Nanobody variants against a bacterial PIN domain nuclease

Target, a bacterial PIN domain nuclease (possibly a single domain of it): MKKKFLIDTDIIIYWLANKYPSIDLRMKQAGRKSVFISSITVAELYFGAYNSVRKEENLGVAEGLLAKIDIVPFDEKAGKYFGEMKASLKRKGRIISDSDIFIAATAFSNNLILVTNNEEHFGRIKNLTIENWAS

Starting nanobody, numbered sequentially like the target rather than by an antibody scheme: QVQLQESGGGLVQAGGSLRLSCAASGSTSNIYEMGWYRQAPGKQRELVAAILKFFFDNYANSVKGRFTISRDNAANTVYLQMNSLKPEDTAVYYCNVRILKDGLNGEQYWGQGTQVTVSS

All structures and effects on binding here are a model's best estimates, and none has been measured.

1. Predicted affinity after L52F, in CDR2, stands far below that of the starting design, which remains the working design. Leu52 packs against target Trp15, Leu16, Leu65 and Lys68, and Phe52 reaches the same residues. Its neighbors shift, though: binder Phe55 trades target Lys28 for Trp15, Phe56 loses Trp15, and Asp57 loses its backbone hydrogen bond to target Arg32. Farther off, binder Leu104 gains target Leu45. The phenyl ring may fit this patch only by disturbing the loop.

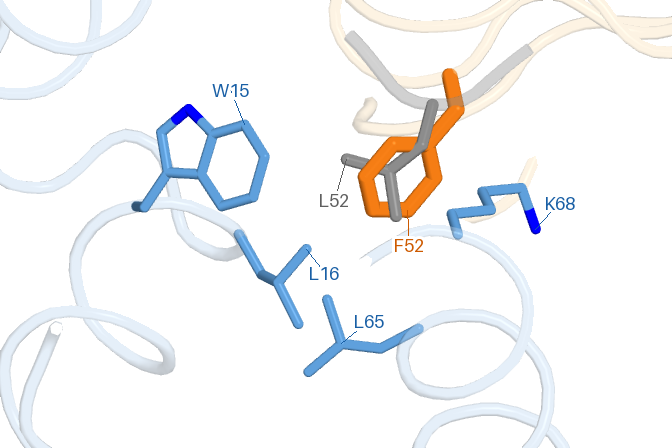
L52F beside target Trp15, Leu16, Leu65 and Lys68, with the old side chain gray, the new one orange and target residues blue. The close-ups each come from a single predicted structure, whose polar contacts are dashed; some don't hold up in repeat predictions, and the text doesn't count them.

2. According to the prediction, the E107R variant binds the target better than the working design, and takes its place. Glu107, in CDR3, forms a salt bridge with target Arg54. Arg107 instead packs against Arg54, despite their like charges, and makes a backbone hydrogen bond with target Glu57. Arginines can stack through their flat guanidinium groups, and exposed salt bridges are often worth little, so the new contacts plausibly outweigh the old.

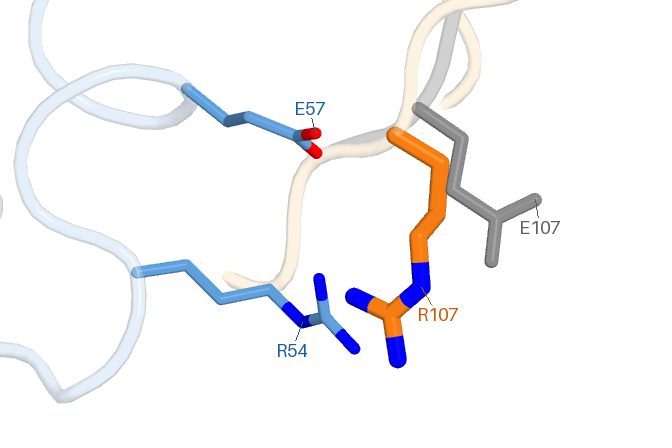
E107R with target Arg54 and Glu57.

3. Where K53Q is made in CDR2, predicted affinity drops steeply. Lys53 hydrogen-bonds to target Asn18 and the Trp15 backbone, packs on Trp15 and Asp24, and forms a salt bridge with Asp24. Gln53 keeps the Trp15 and Asn18 contacts but loses Asp24 entirely, while binder Phe56 picks up target Ile69. The charge pair seems to supply something that neutral hydrogen bonds cannot.

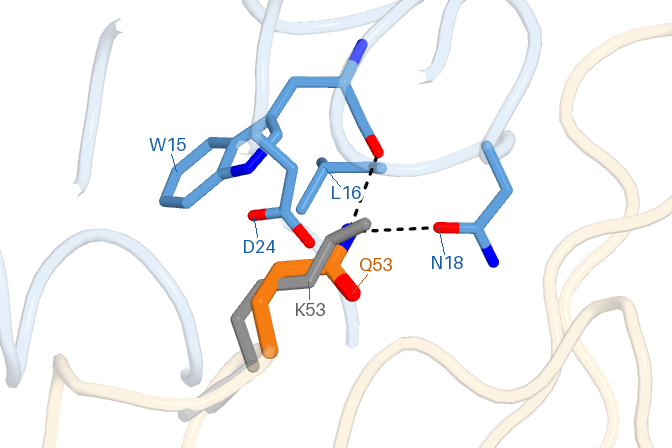
K53Q among target Trp15, Leu16, Asn18 and Asp24.

4. The short version for F55L: worse predicted binding. In CDR2, Phe55 lies across target Lys28, Gly31 and Arg32, whereas Leu55 reaches only Lys28. A broad aromatic face suits the long side chains of lysine and arginine, and leucine probably covers too little of that surface.

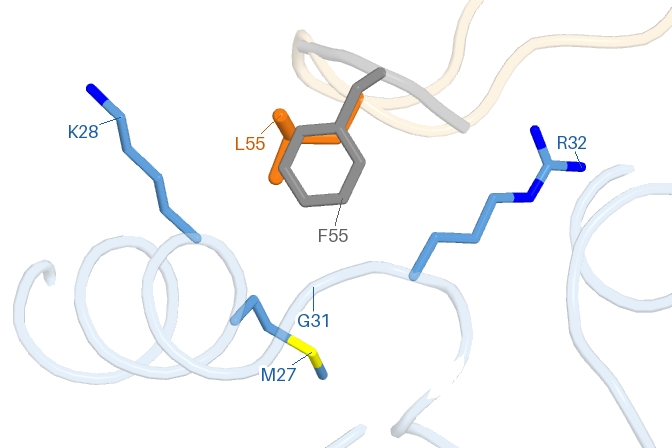
F55L near target Met27, Lys28, Gly31 and Arg32.

5. Computed affinity after R98V falls well short of the working design's. Arg98, in CDR3, packs on target Gly60, and with valine the model finds no reliable binding arrangement. So modest a contact hardly explains the loss. Arginine may also support the shape of CDR3.

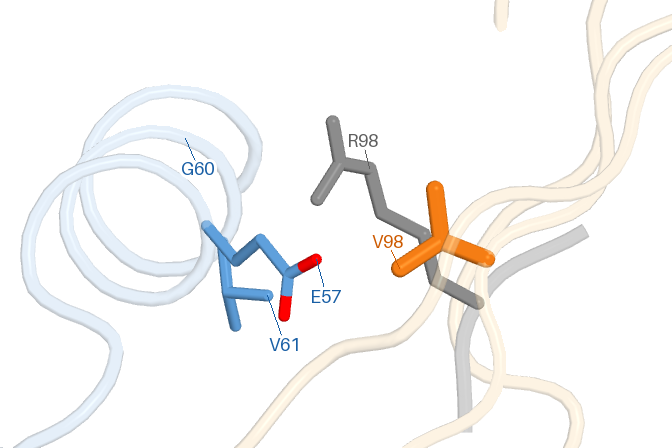
R98V with target Glu57, Gly60 and Val61.

6. The L100H variant is predicted to bind much worse than the working design. Leu100, in CDR3, rests on a nonpolar patch of target Leu16, Ala17 and Val61. With histidine, the nanobody cannot be placed with confidence. A polar ring would probably give up water here without finding hydrogen-bond partners in return.

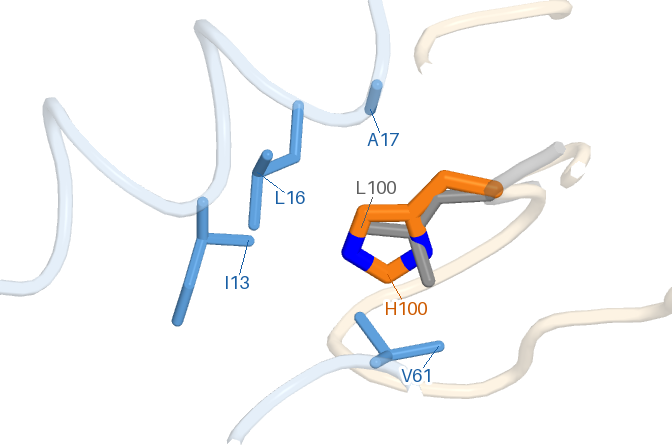
L100H beside target Ile13, Leu16, Ala17 and Val61.

7. With L52H, expected affinity falls sharply. The CDR2 leucine's packing against target Trp15, Leu16, Leu65 and Lys68 gives way to a complex too uncertain to read contacts from. Histidine's polarity may be a poor match for this largely hydrophobic site, although the phenylalanine result suggests that fit matters too.

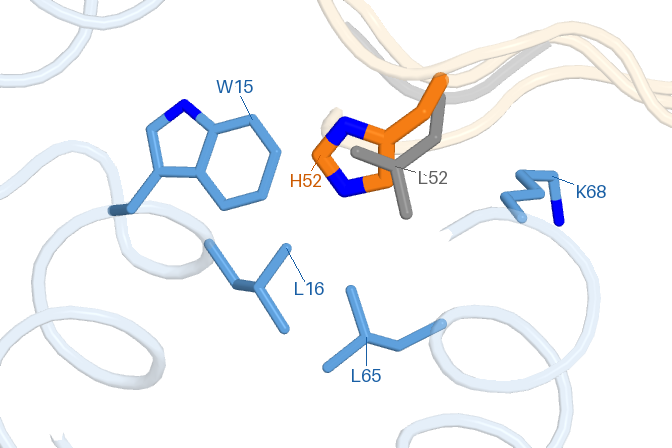
L52H, overlaid on the earlier design's pose, with target Trp15, Leu16, Leu65 and Lys68.

8. For I51W, the short version is that much worse binding is expected. Ile51, in CDR2, only grazes target Lys68, yet the tryptophan variant has no dependable modelled pose. Interface contacts do not account for this. The position commonly faces a nanobody's core, where an indole could distort the loop's base.

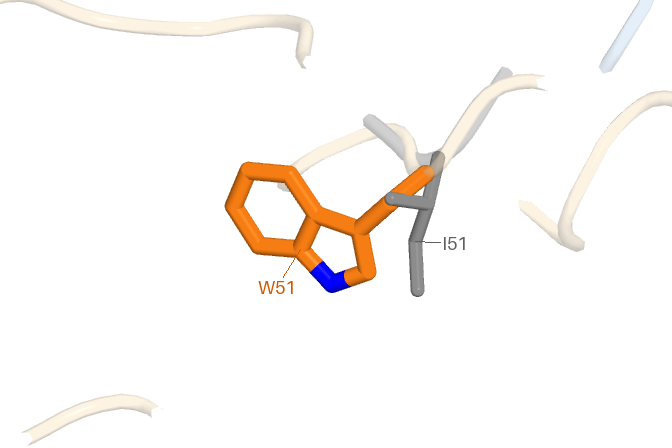
I51W overlaid on the earlier design's pose, with no target residue near enough to draw.

9. Predicted affinity after D57Y stands about level with that of the working design, which is retained. Asp57, in CDR2, engages target Arg32 through a backbone hydrogen bond and a salt bridge. Tyr57 keeps only the hydrogen bond, suggesting that this charge pair is dispensable.

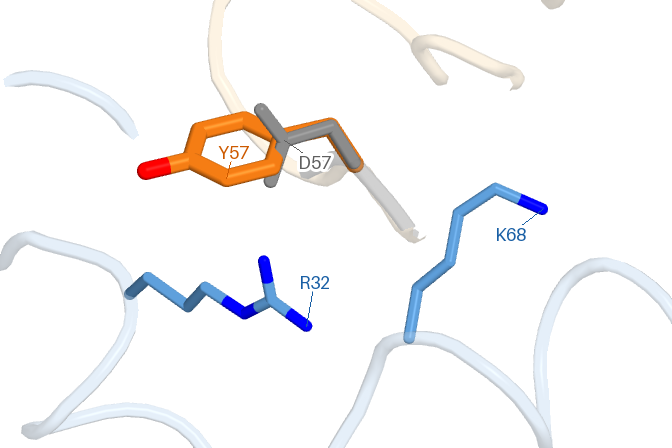
D57Y with target Arg32 and Lys68.

10. By the prediction, the D57E variant binds worse than the working design. Glu57 preserves the binder's negative charge and the backbone hydrogen bond to target Arg32, but not the salt bridge. Binder Phe55 gains target Met27, and binder Arg98 leaves target Gly60. Since tyrosine loses the same salt bridge at no clear cost, the contacts leave this decline unexplained.

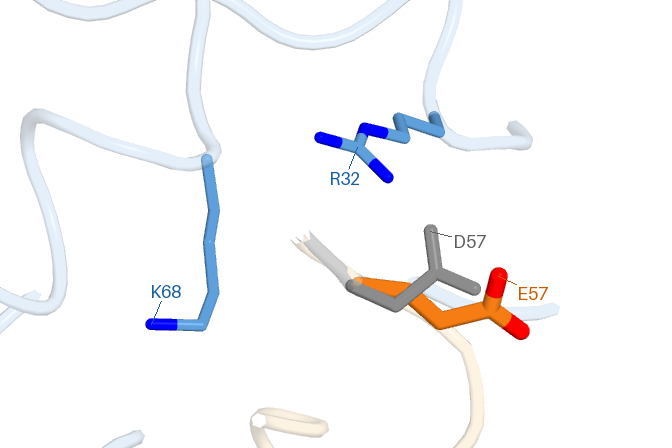
D57E alongside target Arg32 and Lys68.

11. Where A50G is made, at the base of CDR2, modelled affinity slips. Alanine and glycine both make only glancing contact with target Lys68, so the cause may lie within the nanobody. Removing the methyl group could loosen the strand leading into the loop.

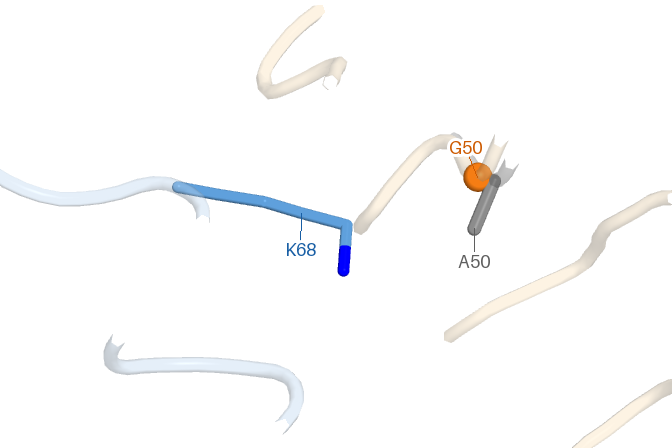
A50G near target Lys68.

12. K53G, in brief: far weaker predicted binding. Glycine removes the CDR2 side chain that links target Trp15, Asn18 and Asp24, and no trustworthy pose emerges. This fits a need for lysine's reach and charge, though added backbone flexibility may contribute.

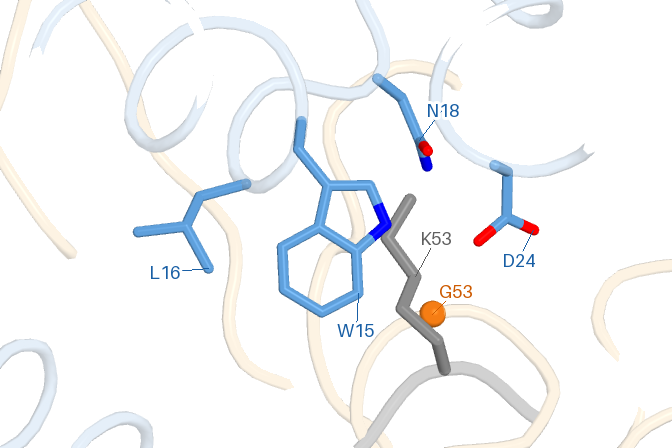
K53G with target Trp15, Leu16, Asn18 and Asp24.

13. Affinity after K53H is predicted to lie far below that of the working design. Again the model cannot settle on a complex. Histidine is shorter than lysine and mostly neutral, so it probably cannot pair with target Asp24 while also engaging Trp15 and Asn18. All three replacements at this position lack a dependable positive charge.

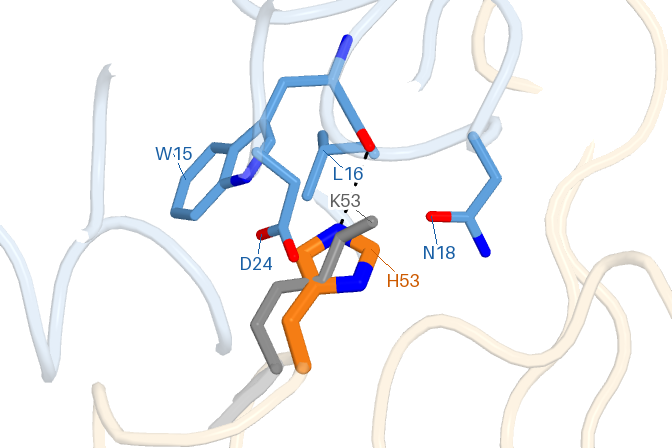
K53H beside target Trp15, Leu16, Asn18 and Asp24.

14. According to the prediction, the L52W variant binds much like the working design, so leucine stays. Trp52 keeps the contacts with target Trp15, Leu16, Leu65 and Lys68 and adds Gly64. Binder Lys53, Phe56 and Asn58 gain target Leu16, Ile69 and Ala67, respectively, while binder Tyr32 loses Val61 and Arg98 loses Gly60. These gains and losses may cancel. Since tryptophan is accommodated, bulk alone cannot explain the phenylalanine and histidine results.

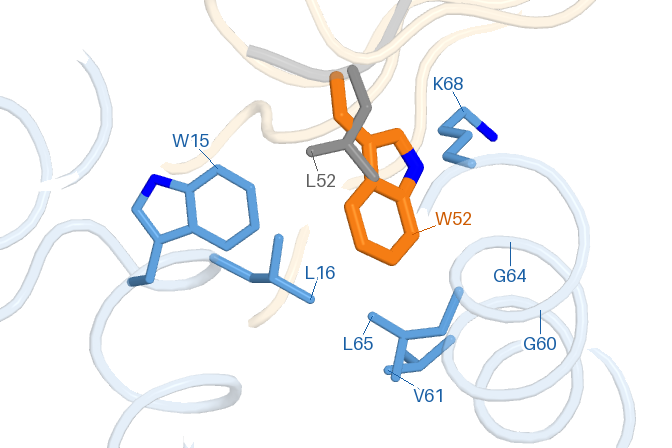
L52W among target Trp15, Leu16, Gly60, Val61, Gly64, Leu65 and Lys68.

15. Where G106A is made in CDR3, predicted affinity climbs, and the variant becomes the working design. Gly106 makes a backbone hydrogen bond to target Asn58, whereas Ala106 packs on target Glu57 and Asn58. Binder Asn30 gains a hydrogen bond to the backbone of target Ala17, and binder Arg98 loses Gly60. The methyl group may fill a small gap against the helix and steady the loop.

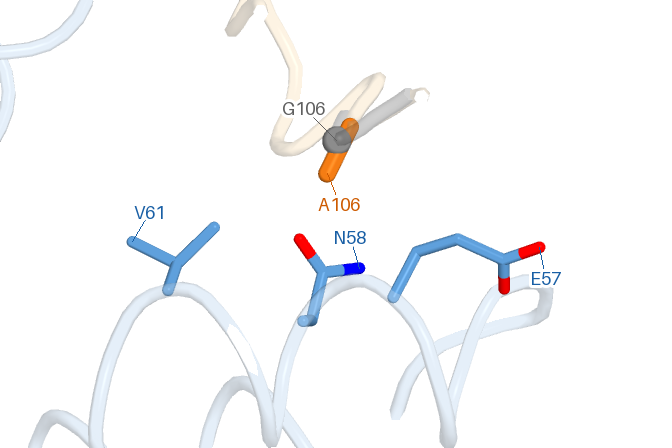
G106A with target Glu57, Asn58 and Val61.

The best design overall carries E107R and G106A. It is predicted to bind better than the starting nanobody, with a confidently modelled interface.

Final sequence: QVQLQESGGGLVQAGGSLRLSCAASGSTSNIYEMGWYRQAPGKQRELVAAILKFFFDNYANSVKGRFTISRDNAANTVYLQMNSLKPEDTAVYYCNVRILKDGLNARQYWGQGTQVTVSS

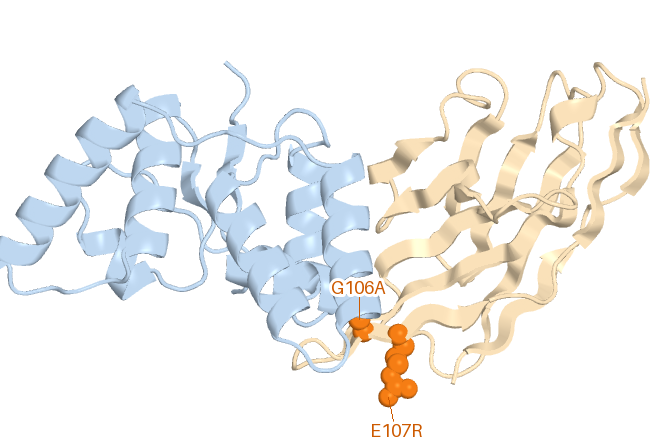
The final complex, with the target pale blue, the nanobody pale orange and the side chains that differ from the start as orange spheres.

The predictions favor a binder that covers this target's hydrophobic surface and pairs a positive charge with its Asp24. Lys53 supplies that charge while also engaging target Trp15 and Asn18. Binder position 52 suits leucine, or tryptophan at no clear gain, against target Trp15, Leu16 and Leu65. Position 100 suits nonpolar leucine against target Leu16, Ala17 and Val61, and position 55 an aromatic ring across target Lys28 and Arg32. In CDR3, the model prefers alanine at 106 against target Glu57 and Asn58, and arginine at 107 against target Arg54.

The changes it disfavors include replacing Lys53 with a neutral residue, histidine at 52 or 100, phenylalanine at 52, leucine at 55 and glutamate at 57, although tyrosine is tolerated at 57. Binder Ala50, Ile51 and Arg98 are best kept despite their scant contact with the target, perhaps because they support the loops. Salt bridges need judging individually: the one to target Asp24 appears central, while those from binder positions 57 and 107 can be given up without a predicted loss.